Fitting a helical minibinder to a halocyanin domain

A surface made mostly of loops, with acidic side chains beside small nonpolar ones, poses a chemical problem: covering the nonpolar groups also strips water from their polar neighbours, which then need new partners. The target here, a halocyanin domain protein from Halobacteriales, has such a site. All structures and outcomes below are computed, and none has been checked by experiment.

Target sequence: MLAATGSAVAAALAGCLGGGGPSATSDDWEYLEDGPDYGGWFDDTGNFEGTVDWTGRDSVTIDVGAGDDGRLFAPPAVRVDAGTTITWEWSGAGGPHNVVAEDGSFDSGSSTASGDATYEYTPESTGTYRYVCVPHESMGMVGAVDVV

Starting binder, a 70-residue minibinder: SAFAEFFDSEPPEEKQKIYEKYLREFRKNYTEEGVKKYKEEMKKEIGEEKAEFVNEQLDRLWERYKRRRR

Modelled complex:
Amino acid sequence: MLAATGSAVAAALAGCLGGGGPSATSDDWEYLEDGPDYGGWFDDTGNFEGTVDWTGRDSVTIDVGAGDDGRLFAPPAVRVDAGTTITWEWSGAGGPHNVVAEDGSFDSGSSTASGDATYEYTPESTGTYRYVCVPHESMGMVGAVDVV
Amino acid sequence: SAFAEFFDSEPPEEKQKIYEKYLREFRKNYTEEGVKKYKEEMKKEIGEEKAEFVNEQLDRLWERYKRRRR
């Protein structure tokens, strides 16, 4: 007398998603009610929910290579005061990335896939600065910094 | 050419840098006439089959550019 126990263990075993980056969103972000109109800039950017209000801070951090495919900036749109230091931190996910402003005001250089790379910029002039990851712009890997 | 090398295999870091260089140059020519000329020169340089892939990426960028101007 044998009970056959068919265990198809669907192994939802605890493990990191291997190729993914850090979370594309955070419950800790507070969004502006009246943020800039980016005019379709983020139409292909899946984690865009508005502009995160980071005014009043000395420094802030944006993840490079966030989301399940590692091809997002997180958060993609932020407001900061002029003089705030912005640090982009590479996760190492999603292939090579860079941070390149459309008007040339900041440019992290050649893209890199390193998980240890960082890039800092301290905007001094008010305005809205759109930027891209050059190799992944066609896939919606874009961002914006709204400097007030 | 750098475009042909890009599409022969998965891009190693050096091929990715070459592709990135061409994408940066494309951004300088965001006009309807410039996109058209760039596509025709691409077809002549790397052949029709390989140009289709590159031109698809350029079309996606051009459509993104047009949306931000609307």
């Amino acid at each position: 007398m044998l009970a056959a126990t068919g265990s198809a263990v669907a192994a939802a075993l605890a493990g990191c998603l291997g190729g993914g980056g850090p979370s594309a969103t955070s419950d800790d972000w507070e969004y502006l009610e009246d943020g800039p109109d980016y005019g379709g800039w983020f139409d292909d950017t899946g984690n865009f929910e508005g502009t995160v209000d980071w005014t009043g801070r000395d420094s802030v951090t944006i993840d490079v290579g966030a989301g399940d495919d590692g091809r997002l900036f997180a958060p993609p749109a932020v407001r900061v005061d002029a003089g705030t230091t912005i640090t982009w931190e590479w996760s190492g996910a999603g292939g090579p990335h860079n941070v390149v402003a459309e008007d040339g005001s900041f440019d992290s250089g050649s893209s890199t896939a390193s998980g240890d790379a960082t890039y800092e910029y301290t905007p001094e002039s008010t305005g809205t600065y759109r930027y891209v990851c050059v190799p992944h712009e066609s896939m919606g890997m874009v961002g914006a910094v709204d400097v007030v | 050419s750098a475009f042909a090398e890009f599409f022969d295999s998965e891009p190693p870091e050096e091929k990715q840098k070459i592709y990135e260089k061409y994408l940066r140059e494309f951004r300088k020519n965001y006009t309807e006439e410039g996109v058209k000329k760039y596509k025709e020169e691409m077809k002549k340089e790397i052949g029709e089959e390989k140009a289709e892939f590159v031109n698809e990426q350029l079309d996606r960028l051009w459509e993104r550019y047009k949306r931000r101007r609307r």

The starting binder meets the target through helices 2 and 4 and is the initial running best. Each design adds mutations to the running best and is compared with it. All mutations are in the binder.

The first design carries p.Arg24Gln and p.Gln57Tyr, and its predicted affinity declines from the running best. Binder Arg24, in helix 2, forms a salt bridge with target Asp107, hydrogen-bonds to the Gly109 backbone and rests on Val100 and Val134. Binder Gln57, in helix 4, hydrogen-bonds to target Ser138. The variant has no reliable pose, and either the lost charge or the bulky new ring could be responsible.

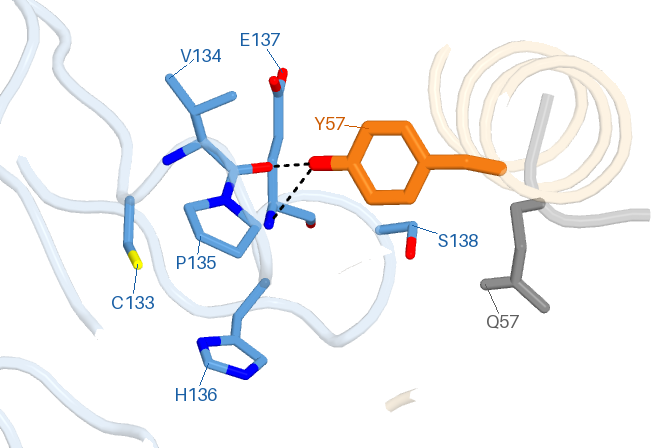
The p.Gln57Tyr site with target Val134 to Ser138, showing the old side chain in gray, the new one in orange and target residues in blue. The close-ups each come from a single predicted structure, whose polar contacts are dashed; the description keeps to bonds found in a majority of the models.

Combining p.Glu20Lys, p.Tyr30Asp, p.Leu61Phe and p.Arg64His gives a large predicted affinity loss. Binder Glu20, in helix 2, hydrogen-bonds to target Asn98 and Ser111. In helix 4, Leu61 lies against target Glu137 and Ser138, and Arg64 pairs with target Asp44, while loop residue Tyr30 only grazes the target. Lysine cannot accept hydrogen bonds as glutamate does, and histidine is usually uncharged, which may explain why no clear pose emerges.

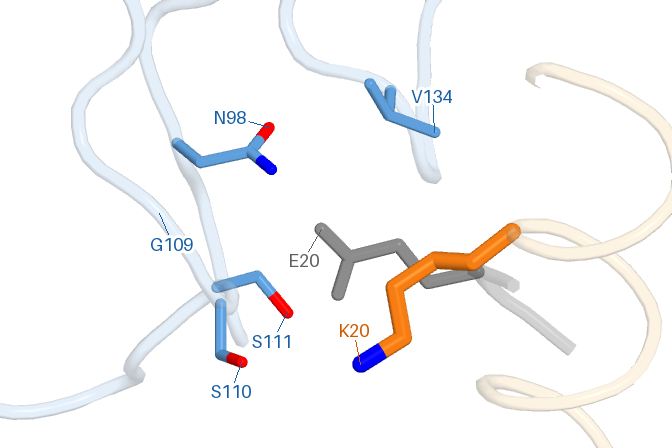
The p.Glu20Lys variant laid onto the earlier pose, with target Asn98, Ser111 and Val134.

Under p.Ser9Gly and p.Gln16Val, the interface is predicted to become stronger. Binder position 9 is in a loop without steady target contact. In helix 2, Val16 rests on target Pro96 as the glutamine did, and a nonpolar side chain may suit that ring better. Binder Ser1 also gains a hydrogen bond to target Arg71, and Phe3 settles on target Pro135. Neither mutation is tested alone, and both carry forward in the new running best.

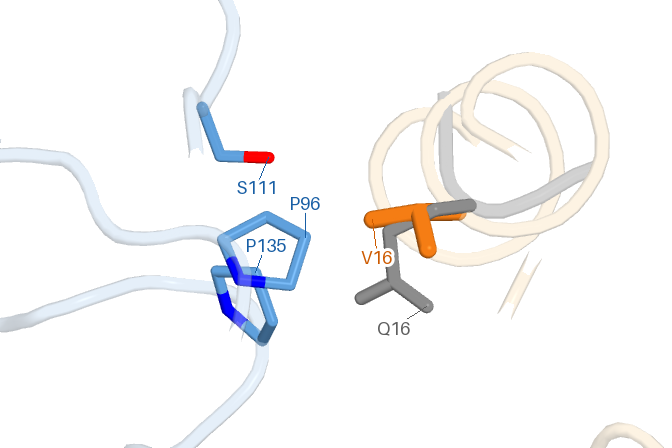
The p.Gln16Val site with target Pro96, Ser111 and Pro135.

The variant with p.Val16Trp, p.Arg24Tyr and p.Tyr30Leu is predicted to bind less favorably than the running best. Binder Trp16 spreads over target Pro96, Ser111 and Pro135, while Leu30 makes no lasting contact. Tyr24 covers target Val100 and Val134 but loses arginine's bonds to Asp107 and Gly109, and the Ser1 and Phe3 contacts just gained disappear. Extra nonpolar coverage apparently does not repay these losses.

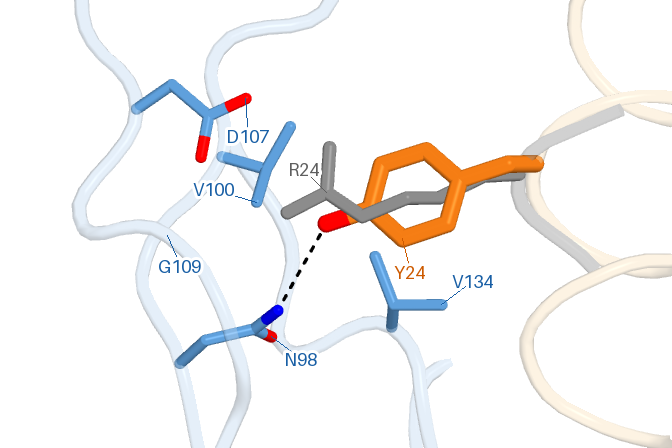
The p.Arg24Tyr site with target Val100, Asp107, Gly109 and Val134.

Carrying p.Arg68Ile, the binder is about unchanged in predicted binding. This helix 4 position gives up a salt bridge with target Glu102, keeps its contact with Trp41 and adds Gly40. Binder Tyr65 gains a hydrogen bond to target Glu137, while Gln57 and Arg60 stop resting on target Ser138. The trade looks even, and the mutation is not kept.

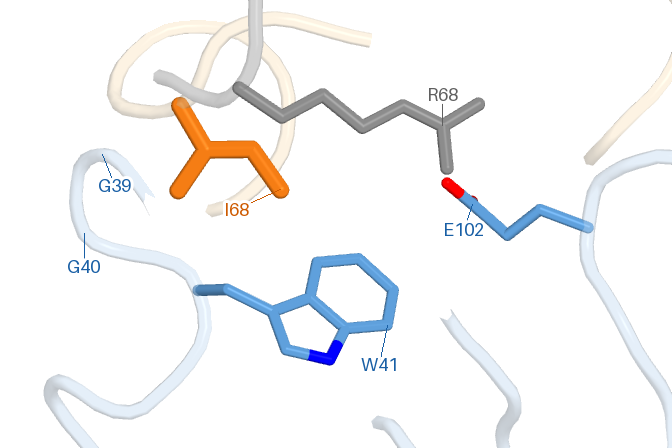
The p.Arg68Ile site with target Gly40, Trp41 and Glu102.

For p.Asn55Lys with p.Arg69Asn, predicted affinity shows no real departure from the running best. Neither helix 4 position starts with a steady contact. Binder Asn69 now hydrogen-bonds to target Arg130, and Asp8 pairs with target Arg71, but Ser1 and Phe3 lose their holds on Arg71 and Pro135. These shifts may cancel, and the design is set aside.

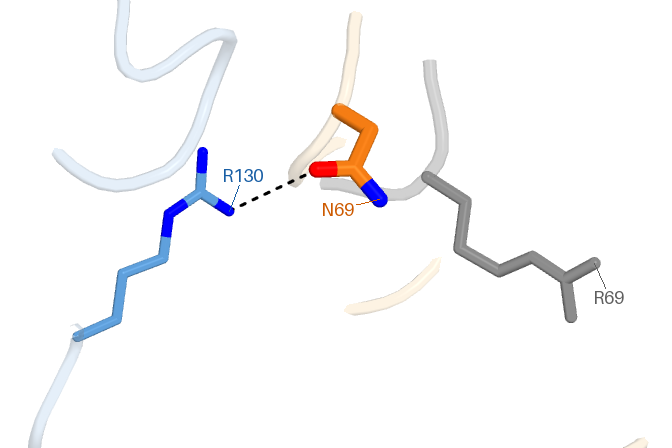
The p.Arg69Asn site with target Arg130.

The single mutation p.Glu20Asp gives a predicted affinity loss. Aspartate keeps the charge but is one methylene shorter. It still hydrogen-bonds to target Asn98, yet no longer reaches the side chain or backbone of Ser111, or lies against Val134. Because nothing else is mutated, this is good evidence that binder position 20 needs reach as well as a carboxylate.

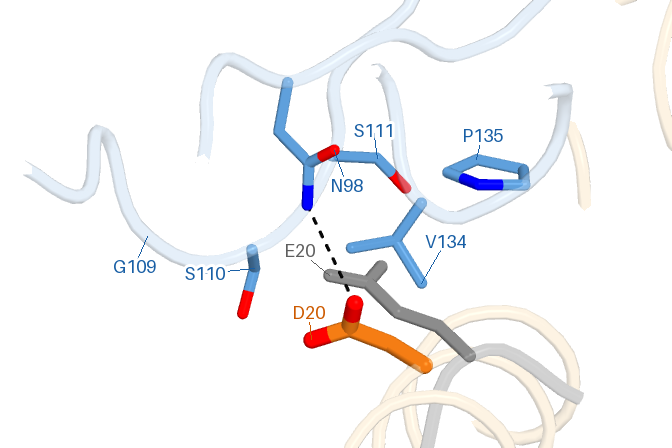
The p.Glu20Asp site with target Asn98, Ser111 and Val134.

Under p.Phe3Val, p.Glu20Arg and p.Arg24Asn, the interface is expected to become much weaker. Binder Phe3, in helix 1, covers target Pro135, His136 and Met139, and valine offers less surface. Arg20 puts a hydrogen-bond donor in place of an acceptor, and Asn24 cannot form the salt bridge to target Asp107. The model cannot place this variant with confidence, so the blame cannot be divided.

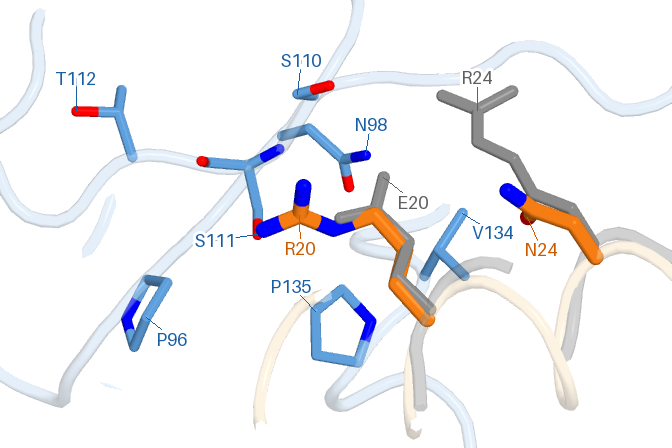
The p.Glu20Arg and p.Arg24Asn variant laid onto the earlier pose, with target Asn98, Ser111 and Val134.

In complex with the target, the variant with p.Lys15Tyr, p.Val16Met, p.Arg24Tyr and p.Lys66Arg is computed to bind far less favorably. Binder Lys15 and Lys66 have no steady target partners, and Val16 rests on target Pro96. With no dependable pose to inspect, the likeliest suspect is again the removal of Arg24 from target Asp107.

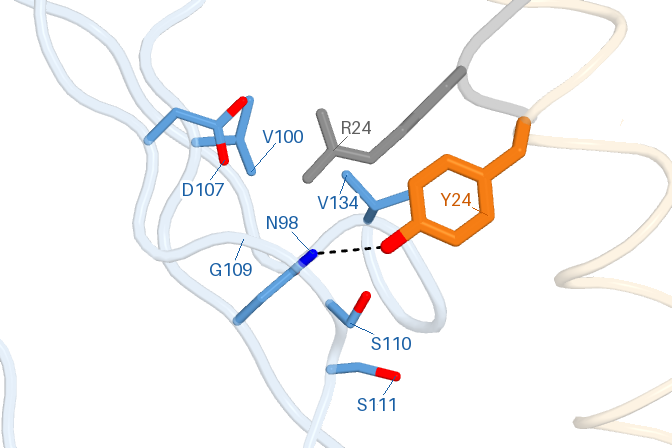
The p.Arg24Tyr site with target Asp107, Gly109 and Val134.

Carrying p.Tyr30Met, p.Val35Leu, p.Arg68Ile and p.Arg69Asn, the binder improves in predicted binding. Ile68 again trades target Glu102 for contact with Gly40 alongside Trp41. Binder Met30, Leu35 in helix 3 and Asn69 make no steady contact, and Ser1, Gln57 and Arg60 lose contacts. Since p.Arg68Ile alone was neutral, the interface does not explain the gain, which might arise within the binder's fold. All four mutations enter the running best.

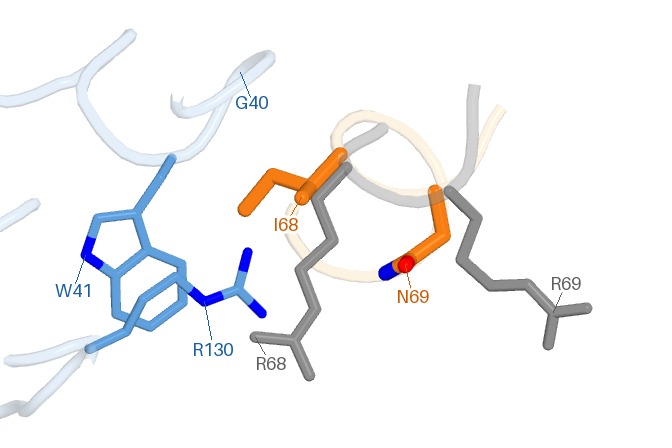
The p.Arg68Ile and p.Arg69Asn sites with target Gly40, Trp41 and Arg130, with the old binder laid onto the new pose.

With p.Arg24Tyr and p.Arg64Tyr, predicted affinity declines steeply. The two binder arginines pair with target Asp107 and Asp44 and hydrogen-bond to the backbones of Gly109 and Trp41, respectively. Tyrosine can donate a hydrogen bond but has no positive charge, so both helices lose a salt bridge, a plausible reason that no convincing pose remains.

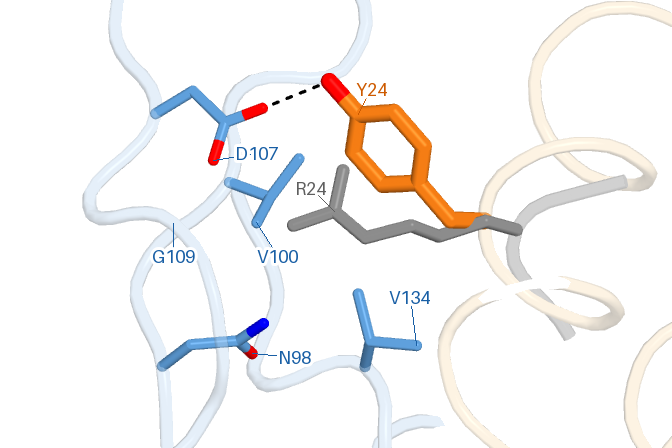
The p.Arg24Tyr site with target Val100, Asp107 and Gly109.

The mutation p.Leu23Met gives rough parity in predicted affinity. Leucine and methionine at this helix 2 position both lie against target Val134. The contact seems indifferent to whether the nonpolar side chain is branched, and the running best stands.

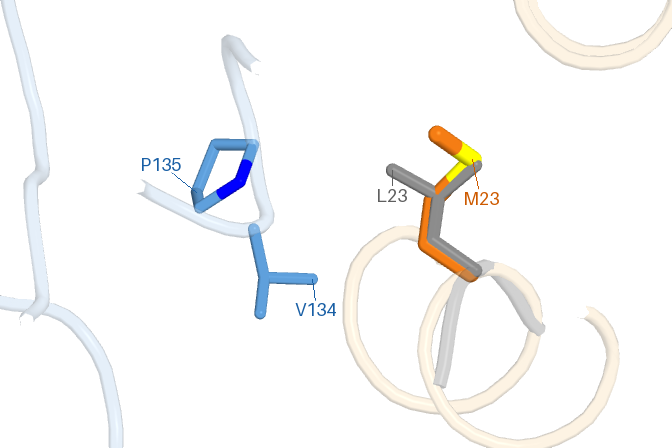
The p.Leu23Met site with target Val134 and Pro135.

Under p.Val16Ser and p.Leu23Gly, the predicted interface is neither clearly stronger nor weaker. Binder Val16 now only brushes target Ser111, whereas serine hydrogen-bonds to it and touches Pro96. Gly23 gives up target Val134, Phe3 leaves Pro135 and His136, and Gln57 gains a hydrogen bond to the Pro135 backbone. The new polar bonds may offset the lost packing, and neither mutation is kept.

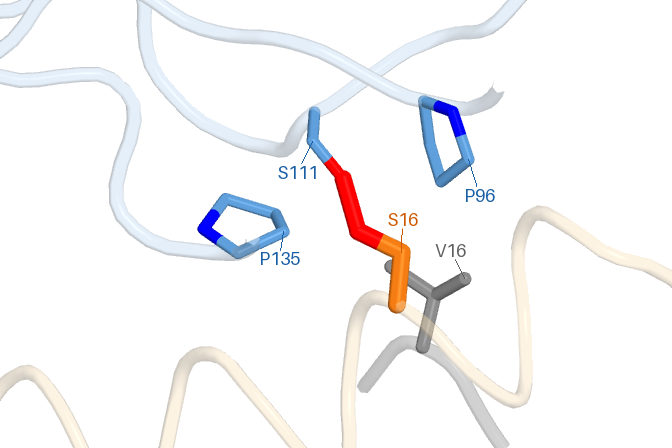
The p.Val16Ser site with target Pro96, Ser111 and Pro135.

The variant with p.Phe3His, p.Val16Ile, p.Glu20Leu and p.Arg64Gly is predicted to bind far less favorably than the running best. The first two mutations alter residues near target Pro96 and Ser111. Binder Leu20 has no side-chain groups to bond with target Asn98 or Ser111, and Gly64 offers nothing to Asp44 and may loosen helix 4. These are probable causes, though the pose is too uncertain to confirm them.

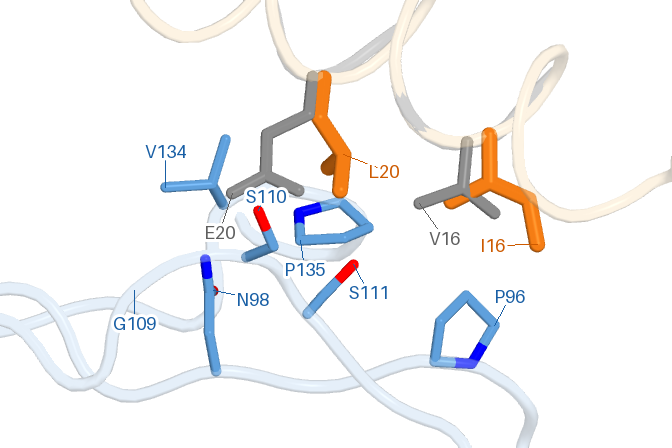
The p.Glu20Leu and p.Val16Ile variant laid onto the earlier pose, with target Pro96, Asn98 and Ser111.

Carrying p.Arg24Ala, p.Arg27Asn, p.Arg64Lys and p.Arg67Val, the binder is severely impaired in predicted binding. Binder Arg24 pairs with target Asp107, Arg27 in helix 2 with Glu102 and Glu137, and Arg64 and Arg67 in helix 4 with Asp44. Only Lys64 retains a positive charge, and no trustworthy pose is found. This suggests that the arginines matter as a group, without ranking them.

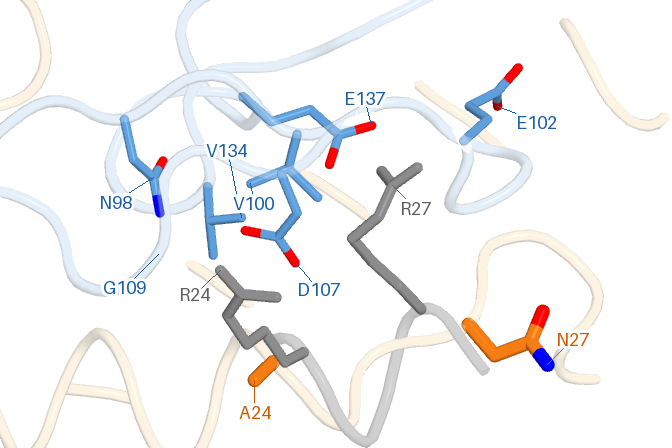
The p.Arg24Ala and p.Arg27Asn variant laid onto the earlier pose, with target Glu102, Asp107 and Glu137.

For p.Phe3Glu, p.Glu20Lys and p.Leu23Ile, predicted affinity falls far below the running best. Binder Phe3 loses the ring that lay on target Pro96, Pro135 and His136, while position 23, beside target Val134, stays nonpolar. The variant has no settled pose. Reversing the charge that faces target Asn98 and Ser111 is a likely cause, in line with the other losses at binder position 20.

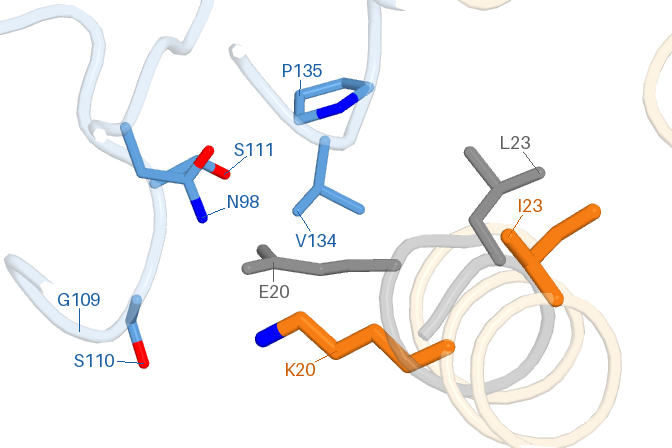
The p.Glu20Lys and p.Leu23Ile sites with target Asn98, Ser111 and Val134.

Together, p.Lys15Tyr, p.Leu23Met and p.Met42Ala give a predicted affinity gain. Binder Met23 rests on target Val134 as leucine did, a swap that was neutral alone. Position 15 in helix 2 and position 42 in helix 3 have no steady target contact before or after, and Phe3 slips off target Pro135 and His136. The contacts leave the gain unexplained. All three mutations pass into the running best.

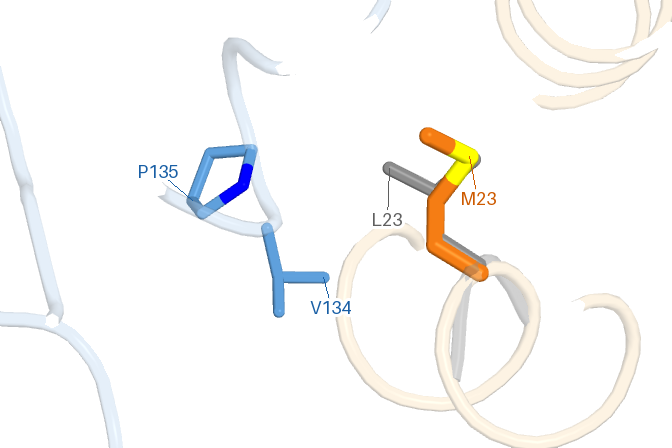
The p.Leu23Met site with target Val134 and Pro135.

Under p.Pro12Ser, the interface is predicted to become stronger. Neither residue at this binder loop position holds onto the target, but binder Arg27 gains packing against target Glu137. Serine frees a backbone that proline restrains, so it may let the adjoining helix 2 settle differently. The mutation is kept.

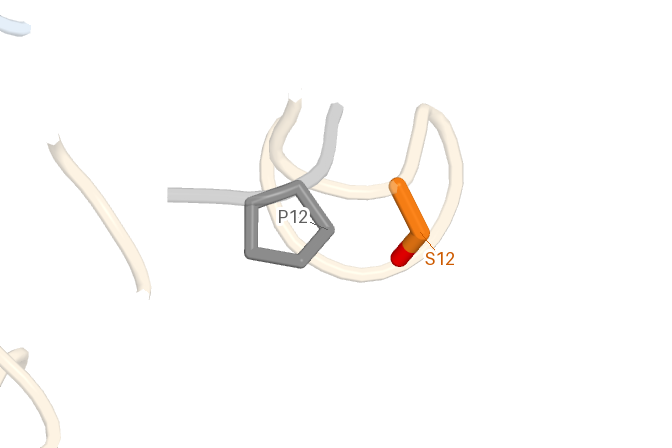
The p.Pro12Ser site, with no target residue close enough to be drawn.

This design is the overall best, with a confidently modelled interface and far better predicted binding than the start. It carries p.Ser9Gly, p.Pro12Ser, p.Lys15Tyr, p.Gln16Val, p.Leu23Met, p.Tyr30Met, p.Val35Leu, p.Met42Ala, p.Arg68Ile and p.Arg69Asn.

Final binder: SAFAEFFDGEPSEEYVKIYEKYMREFRKNMTEEGLKKYKEEAKKEIGEEKAEFVNEQLDRLWERYKRINR

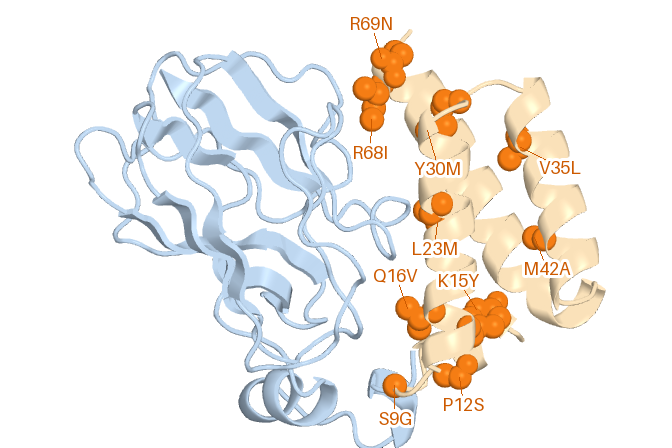
The whole final complex, with the target pale blue, the binder pale orange and side chains that differ from the start as orange spheres.

The predictions favor a binder that keeps its charged core. Binder position 20 needs glutamate, long enough to reach both target Asn98 and Ser111. Position 24 favors arginine against target Asp107 and the Gly109 backbone. Every design that replaces it fares worse, although it is never mutated alone. Binder Arg27 serves target Glu102 and Glu137, and Arg64 and Arg67 serve Asp44, but their individual worth is less certain.

Around that core, the best model places binder Val16 on target Pro96, Met23 on Val134 and Ile68 on Gly40 and Trp41, all positions that tolerate some variety. Binder Phe7 covers target Arg71 and Met139, Tyr19 meets Pro135, and Gln57 and Leu61 meet Ser138. The predictions argue against shortening, neutralizing or reversing Glu20, and against trading the central arginines for neutral or aromatic side chains. They favor exploring the rim and the binder's loops, since every improved design includes a mutation that makes no steady contact with the target.